Client: The target is the type II secretion system pilot lipoprotein GspS-beta, from Salinivibrio.

Target sequence: MRLVKVLLMTGLGLILSACSSTQHDQAAEAATQRADMIAQLLPMDIEGYSLVRARAQDVIIELTLLEKNAKKAPGQLFSGLERRYCEDNDIRNMLDSGISYTILVRDTRGRQVLKNAIDATGCAS

Starting binder: DDEEEEELRRFRRAFRAEYRELQRRAEENDDDDDDDDAIALFLAFLREFIERYRFFMRLIRRRRRRQ

Structure prediction before any mutation:
């Protein structure tokens, strides 16, 4: 009984360590692949914003949008994106794996007017 | 190489054209609550593109291995 418990705890610890490191590397690779695929379609217009850049850094996918003929404020755009991203099964699986999206919005003068993250923590709220 | 790149360019161009057309039709309908529909449309097209792009790249890699 004691030897079996010790082996299980030791084995579980090793598995968790290896899975954590492997999961992070896999998430970073998936983020890079996802960002590259999105970038192949750019530019794309959304709600009077232009999505002009998609790049990954580690597990973070940064999406850059430029205000053009904005139909809603940057905060309203972000809330709609967050809701849809959390509801999409494929995107939610990426968020749950440790990937996050940073939504960066710049106005017509190039000033940053919003920089917010969509991640699994936000979706749980 | 050059032929594969041209195939990719045609594929991207056609996909972007289809997206613009659907946006144009959505704007012509002039519905009051188009905001959520526009984001949903964007995500649906992005999902479909990613699926087709992965398949297309798999075919290209298979051809390169044969050469």
């Amino acid at each position: 009984m004691r030897l079996v418990k010790v082996l299980l705890m030791t084995g579980l610890g090793l598995i968790l360590s290896a899975c954590s490191s492997t999961q992070h590397d896999q998430a970073a690779e998936a983020a890079t692949q996802r960002a590259d695929m999105i970038a192949q379609l750019l530019p794309m217009d959304i709600e009077g914003y232009s999505l002009v850049r998609a790049r990954a850094q580690d597990v973070i996918i940064e999406l850059t949008l430029l205000e053009k003929n904005a139909k809603k404020a940057p905060g309203q755009l972000f809330s709609g994106l967050e809701r849809r991203y959390c509801e999409d099964n494929d995107i939610r699986n990426m968020l749950d794996s440790g990937i996050s999206y940073t939504i960066l919005v710049r106005d017509t003068r190039g000033r940053q007017v919003l920089k917010n993250a969509i991640d699994a923590t936000g979706c749980a709220s | 190489d050059d032929e594969e790149e041209e195939e990719l360019r045609r594929f991207r161009r056609a996909f972007r054209a289809e997206y613009r057309e659907l946006q144009r039709r959505a704007e012509e309908n002039d519905d009051d609550d188009d905001d959520d529909d526009a984001i949903a449309l964007f995500l649906a097209f992005l999902r479909e593109f990613i699926e087709r792009y992965r398949f297309f790249m798999r075919l290209i890699r298979r051809r390169r291995r044969r050469q």

Consultant: Every structure and every effect on binding discussed here is predicted by computation, not measured.

Client: The first step makes two mutations in the binder, R12L and A38G. What happens?

Consultant: The pair is predicted to strengthen binding greatly, and this design becomes the current lead. In the binder's first helix, Leu12 still rests against target Gln40 but gives up the arginine's hydrogen bond. In the second helix, Gly38 trades the alanine's packing against target Glu47 for a backbone hydrogen bond, perhaps because losing the methyl group allows a closer approach. Binder Ile39 also reaches target Leu77, and binder Phe45 replaces Phe15 against target Leu41. Neither mutation can be credited alone.

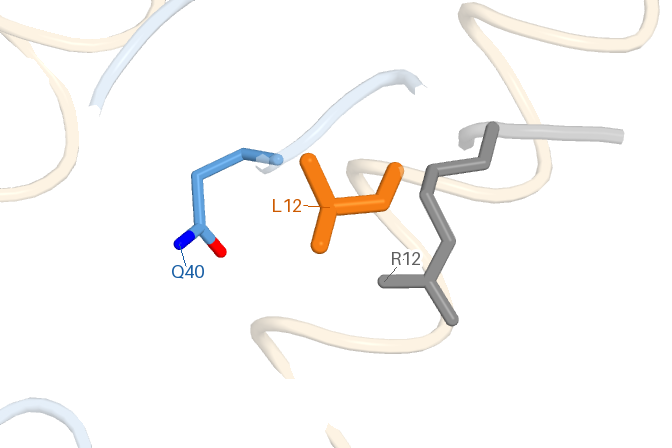
R12L beside target Gln40, with the old side chain in gray, the new one in orange and the target in blue. Each close-up shows one of several predicted models, with close polar atoms joined by dashes; some don't hold up in repeat predictions, and the text doesn't count them.

Client: Building on that, what about D1S with I50F?

Consultant: Predicted binding is about the same, so neither is kept. Binder position 1 has no lasting contact with the target either way. In the second helix, Phe50 retains the isoleucine's contacts with target Arg34 and Met37 and adds Ile38, to no evident benefit.

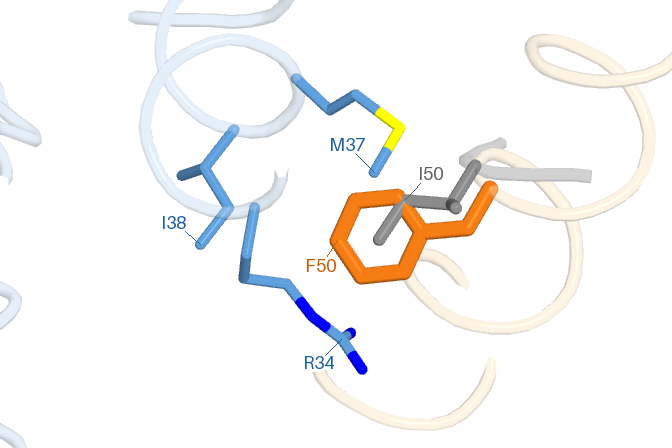
I50F with target Arg34, Met37 and Ile38.

Client: How do I39K and A40M fare?

Consultant: They are expected to hurt badly. In the current lead, binder Ile39 nestles among target Leu77, Gly80, Leu81 and Arg84, while Ala40 only grazes that arginine. The variant cannot be placed reliably on the target, so its contacts are unknown. Putting a charged lysine into a largely nonpolar site is a plausible cause, though the methionine may contribute.

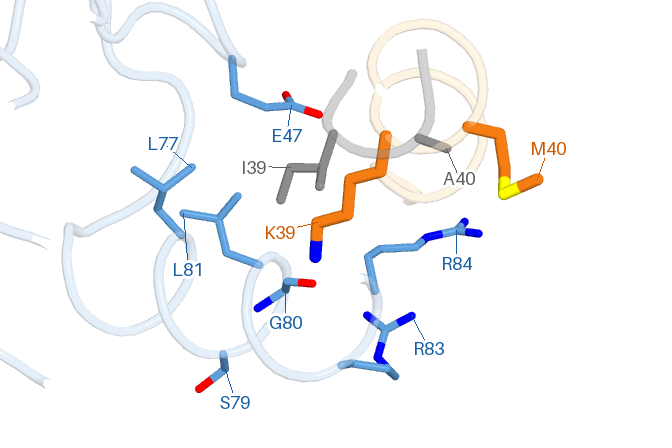
I39K and A40M laid onto the current lead's pose, near target Leu77, Gly80, Leu81 and Arg84.

Client: And A40G together with L43Y?

Consultant: That step is computed to be strongly unfavorable. Binder position 40 remains at the fringe of target Arg84. Further along the second helix, Leu43 lies against target Arg84 and Tyr85, whereas Tyr43 loses Tyr85 and hydrogen-bonds to target Asp88. Binder Arg54 also ends up near the like-charged target Arg34. The new polar bond may be poor compensation for the leucine's fit, and glycine may loosen the helix.

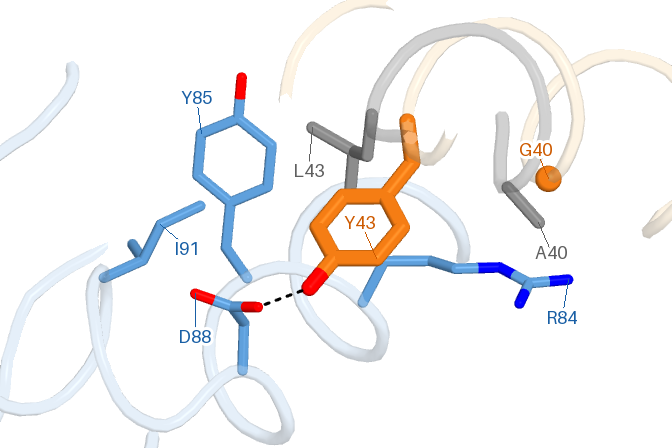
L43Y and A40G with target Arg84, Tyr85, Asp88 and Ile91.

Client: What do L12M and Y19N do in the first helix?

Consultant: They are predicted to weaken binding greatly. Met12 touches target Gln40 as the leucine does. Asn19 still meets target Met44 but lacks the tyrosine's hydrogen bond to the backbone of target Asp45, and binder Gln23 loses its bonds to Asp45 too. Asparagine is probably too short to sustain this polar network.

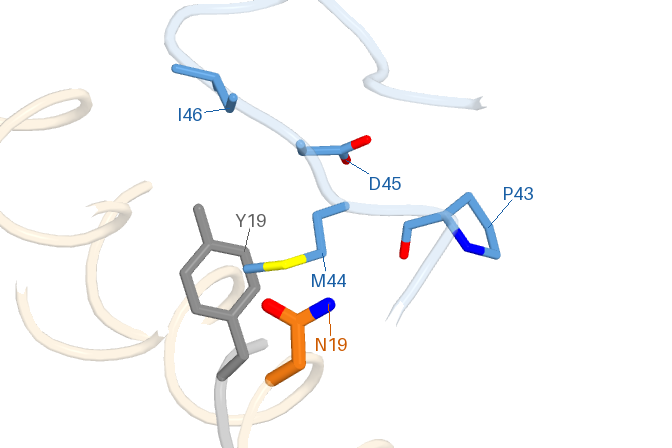
Y19N near target Met44, Asp45 and Ile46.

Client: Suppose the mutations are F49Y and R54Q.

Consultant: The computed effect is neutral, and the current lead stays. In the second helix, Tyr49 keeps the phenylalanine's packing against target Met37 and Leu41 and adds a hydrogen bond to the Met37 backbone. Gln54 only brushes Met37, where the arginine makes fuller contact. These shifts may cancel, or both may matter little.

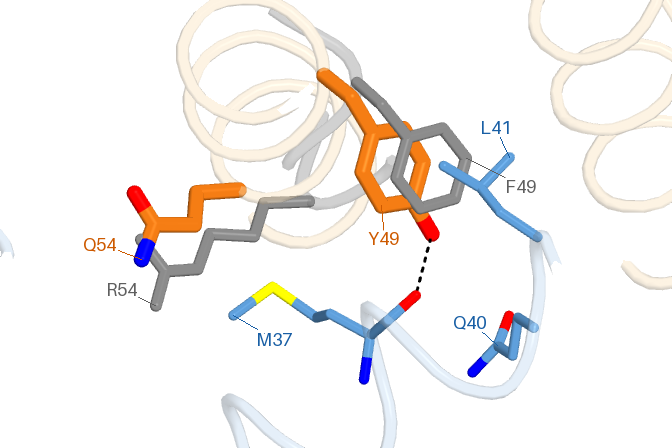
F49Y and R54Q with target Met37, Gln40 and Leu41.

Client: What comes of A26H and D37G?

Consultant: This pair is predicted to improve binding, and both mutations join the current lead. Position 26, in the binder's first helix, has no steady target contact before or after. Position 37, at the start of the second, only skims target Glu47 as either residue. Binder Gln23 exchanges one hydrogen bond to target Asp45 for packing. The contacts don't explain the gain, though removing a negative charge near Glu47 might ease repulsion.

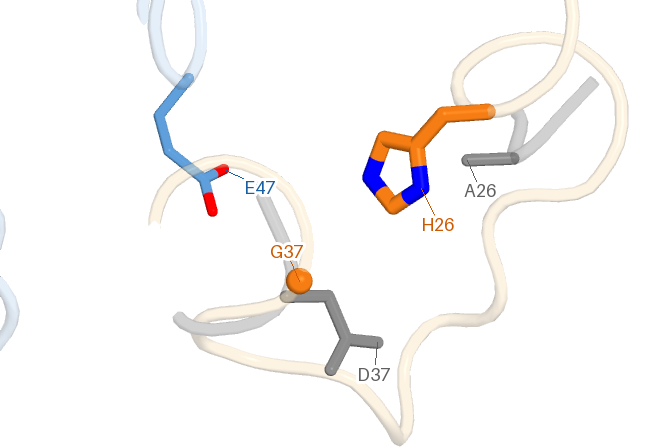
D37G and A26H, shown with target Glu47.

Client: How about R16K with D35E?

Consultant: Together they are expected to hurt. In the first helix, Lys16 preserves the arginine's hydrogen bond to the backbone of target Gln40 and its contact with Leu41. In the binder's loop, Glu35 keeps a backbone hydrogen bond to target Lys72 and gains a salt bridge with target Arg83. Nothing in those contacts accounts for the setback.

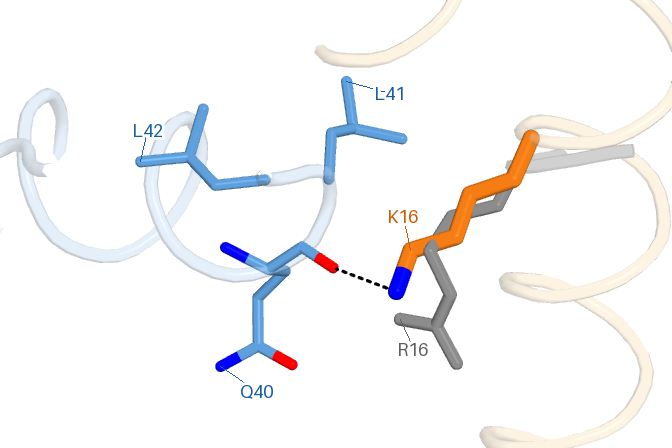
R16K beside target Gln40, Leu41 and Leu42.

Client: What is the prediction for Y19F and F49R?

Consultant: They are predicted to impair binding severely, and no trustworthy arrangement of the complex emerges. Phe19 lacks the hydroxyl that Tyr19 offers to the backbone of target Asp45. Arg49 brings a charge to where Phe49 covers the nonpolar target residues Met37 and Leu41. Either change could be responsible.

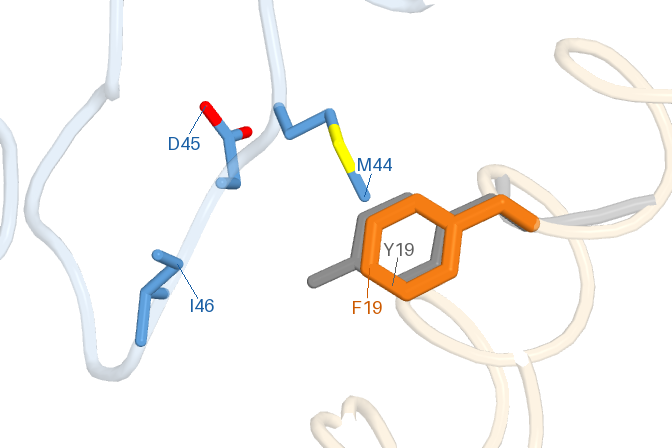
Y19F laid onto the current lead's pose, with target Met44, Asp45 and Ile46.

Client: And the loop mutations D34E and D35E?

Consultant: No real change in binding is expected, so they are not carried forward. Glu34 just reaches target Arg84, where the aspartate has no steady partner. Glu35 moves its backbone hydrogen bond from target Lys72 to Arg84 and forms a salt bridge with Arg83. Since D35E is tolerated here, R16K looks the likelier cause of the loss when those two are paired.

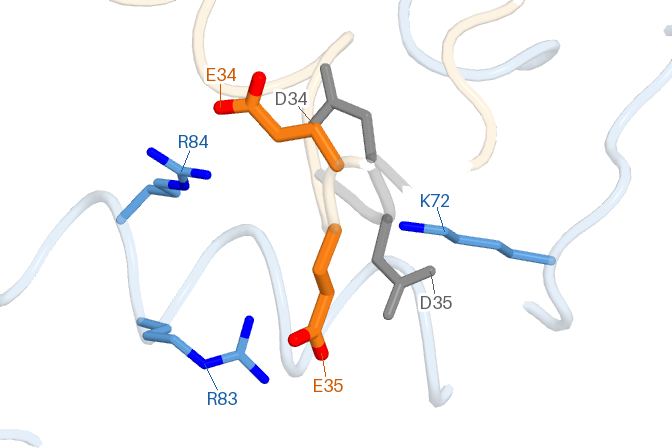
D35E and D34E with target Lys72, Arg83 and Arg84.

Client: What if D34E comes with F42W?

Consultant: That too is computed to be about neutral, leaving the current lead in place. Glu34 finds no stable contact this time. In the second helix, Trp42 covers target Met44, Ile46 and Leu51, as the phenylalanine does, and extends to Leu81 and Tyr85. The site seems to have room for a larger ring without rewarding it.

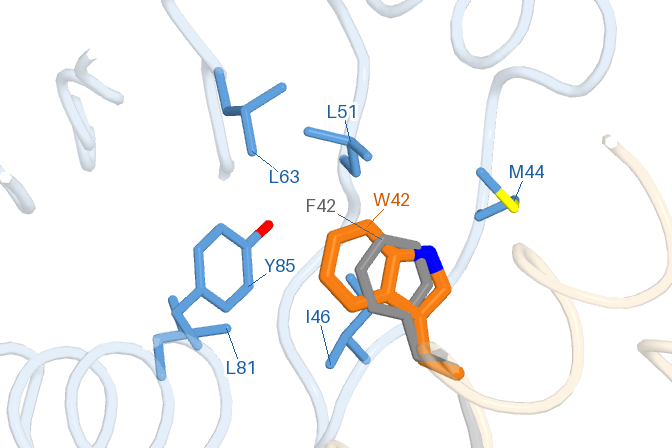
F42W among target Met44, Ile46, Leu51, Leu81 and Tyr85.

Client: L12R and G38A restore two starting residues. What follows?

Consultant: The reversal is predicted to weaken binding sharply. Arg12 regains its hydrogen bond to target Gln40, but Ala38 merely leans on target Glu47, and binder positions 38 and 39 both lose their backbone hydrogen bonds to that residue. This agrees with the first step and suggests that the close backbone approach matters, although the two mutations again come together.

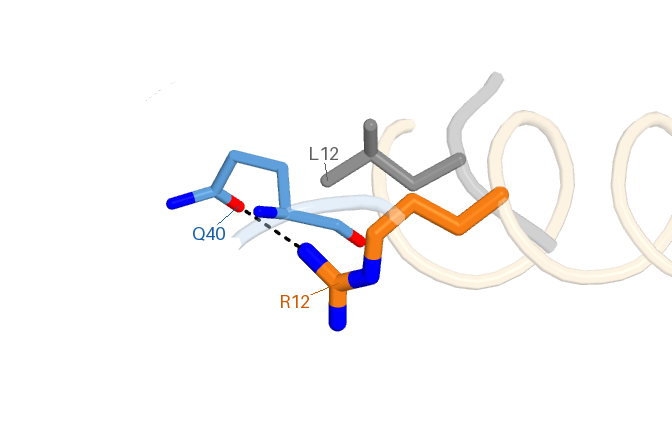
L12R next to target Gln40.

Client: How does L43F do alongside I50F?

Consultant: The combination is computed to be unfavorable. Phe43 keeps the leucine's contacts with target Arg84 and Tyr85 and adds Leu81 and Ile91. Phe50 again reaches target Ile38, while binder Leu46 shifts from Ile38 to target Met44. As I50F makes little difference in an earlier pairing, suspicion falls on the ring at 43, which may touch more while fitting less well.

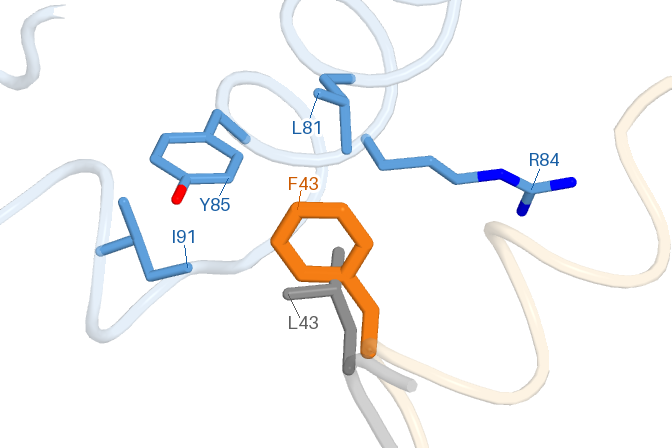
L43F with target Leu81, Arg84, Tyr85 and Ile91.

Client: And L43F with D36Y?

Consultant: This step is expected to hurt a great deal. Phe43 makes the same contacts as in the previous step. In the loop, Tyr36 lies against target Arg83 but cannot form the aspartate's salt bridge. Losing that charge pairing plausibly adds to any cost of the ring at 43.

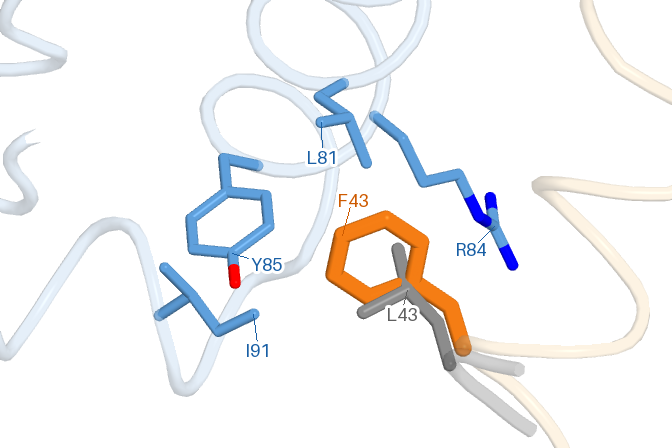
L43F in the variant also carrying D36Y, near target Leu81, Arg84, Tyr85 and Ile91.

Client: What about F42S and L43I?

Consultant: Binding is predicted to stay roughly level, and the current lead is retained. Ser42 touches only target Ile46, giving up Met44 and Leu51. Ile43 holds on to target Arg84 and Tyr85 and adds Asp88 and Ile91. Meanwhile, binder Leu46 picks up target Met44, and binder Asp34 forms a salt bridge with target Arg84. Those gains may offset the missing ring, or Phe42 may matter less than its contacts suggest.

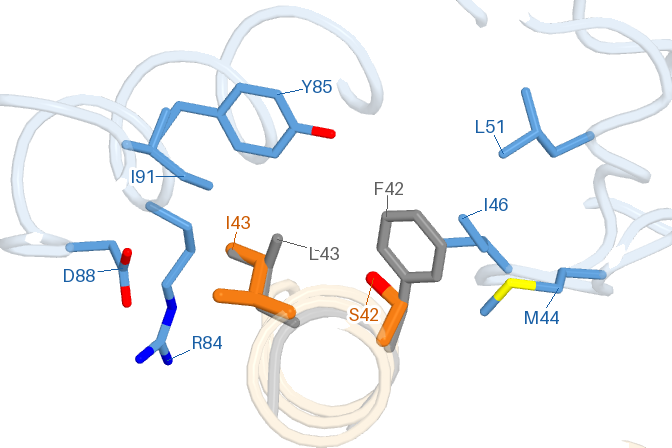
L43I and F42S with target Met44, Ile46, Leu51, Arg84, Tyr85, Asp88 and Ile91.

Client: Further along the second helix, what do Y53N and R54S do?

Consultant: They are computed to be highly unfavorable. Asn53 still contacts target Met37, as the tyrosine does, and position 54 stays at its margin, while binder Phe45 loses target Leu41. These modest changes hardly explain so large an effect. Small polar residues may shield Met37 less well or support the helix poorly.

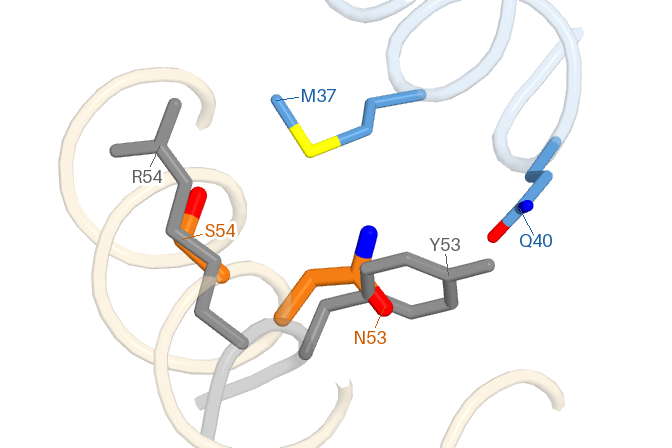
Y53N and R54S near target Met37 and Gln40.

Client: What happens with I39L and F45L?

Consultant: The pair is predicted to impair binding greatly. Leu39 keeps the backbone hydrogen bond to target Glu47 and gains Ile46, but no longer packs against Glu47 or Arg84. Nearby in the second helix, Leu45 loses the phenylalanine's hold on target Leu41 and Met44. Both replacements are hydrophobic, so shape and reach probably matter at one or both positions.

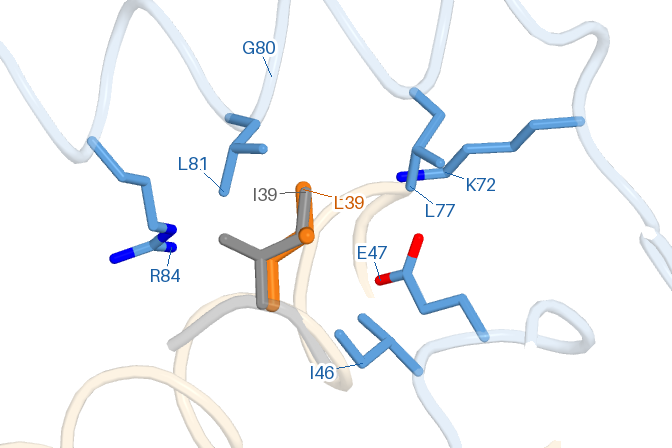
I39L among target Ile46, Glu47, Leu77, Gly80, Leu81 and Arg84.

Client: And I39K combined with L43Y?

Consultant: They are expected to hurt severely. The variant has no dependable modelled position, so I can't say what replaces the contacts of binder Ile39 and Leu43 along the target's helical surface from Leu77 to Tyr85. Each mutation also appears in an earlier unfavorable pair, consistent with this surface preferring aliphatic side chains.

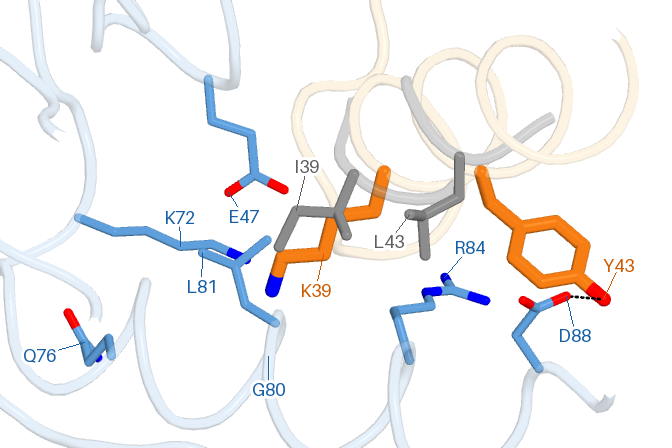
I39K and L43Y laid onto the current lead's pose, with target Glu47, Gly80, Leu81, Arg84 and Asp88.

Client: How do I50V and R54W turn out?

Consultant: They are predicted to weaken binding. Val50 meets target Arg34 and Met37 as isoleucine does, with one carbon fewer, while Trp54 loses even the arginine's glancing contact with Met37. Thinner packing or an exposed tryptophan could be the cost, but the contacts don't settle it.

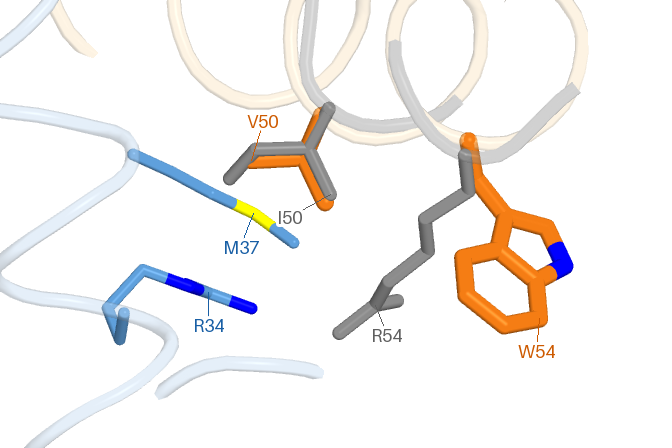
I50V and R54W with target Arg34 and Met37.

Client: Which design is best overall?

Consultant: It is the one carrying R12L, A26H, D37G and A38G. Together these are predicted to improve binding greatly over the start, and the interface is modelled with confidence.

Final binder: DDEEEEELRRFLRAFRAEYRELQRRHEENDDDDDDDGGIALFLAFLREFIERYRFFMRLIRRRRRRQ

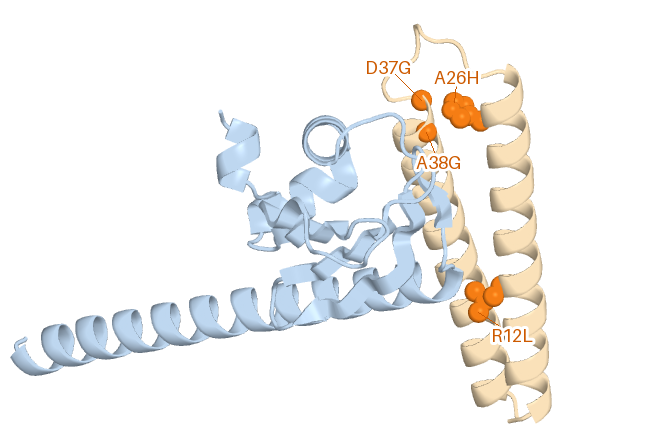
The whole final complex, with the target in pale blue, the binder in pale orange and the side chains changed from the start as orange spheres.

Client: So what does this target want from a binder?

Consultant: The predictions favor a hydrophobic face on the binder's second helix. Ile39 and an aliphatic residue at 43 fit the target surface from Leu77 to Tyr85, while binder Phe45, Leu46, Phe49, Ile50 and Tyr53 cover the target stretch from Arg34 to Met44. Position 42 appears more forgiving, and tyrosine at 49 or phenylalanine at 50 can be tolerated.

Around that face, they favor binder Tyr19 and Gln23 bonding to the backbone of target Asp45, binder Arg16 bonding to that of target Gln40, and binder Asp36 pairing with target Arg83. Binder Gly38, accompanied by Leu12, appears to let the backbone reach target Glu47, and Gly37 with His26 adds a further predicted gain.

They disfavor designs with a positive charge at binder position 39 or 49, an aromatic ring at 43, or smaller side chains at 19, 45 or 53, although each warning rests on paired mutations. Extra contacts alone are no assurance of better predicted binding.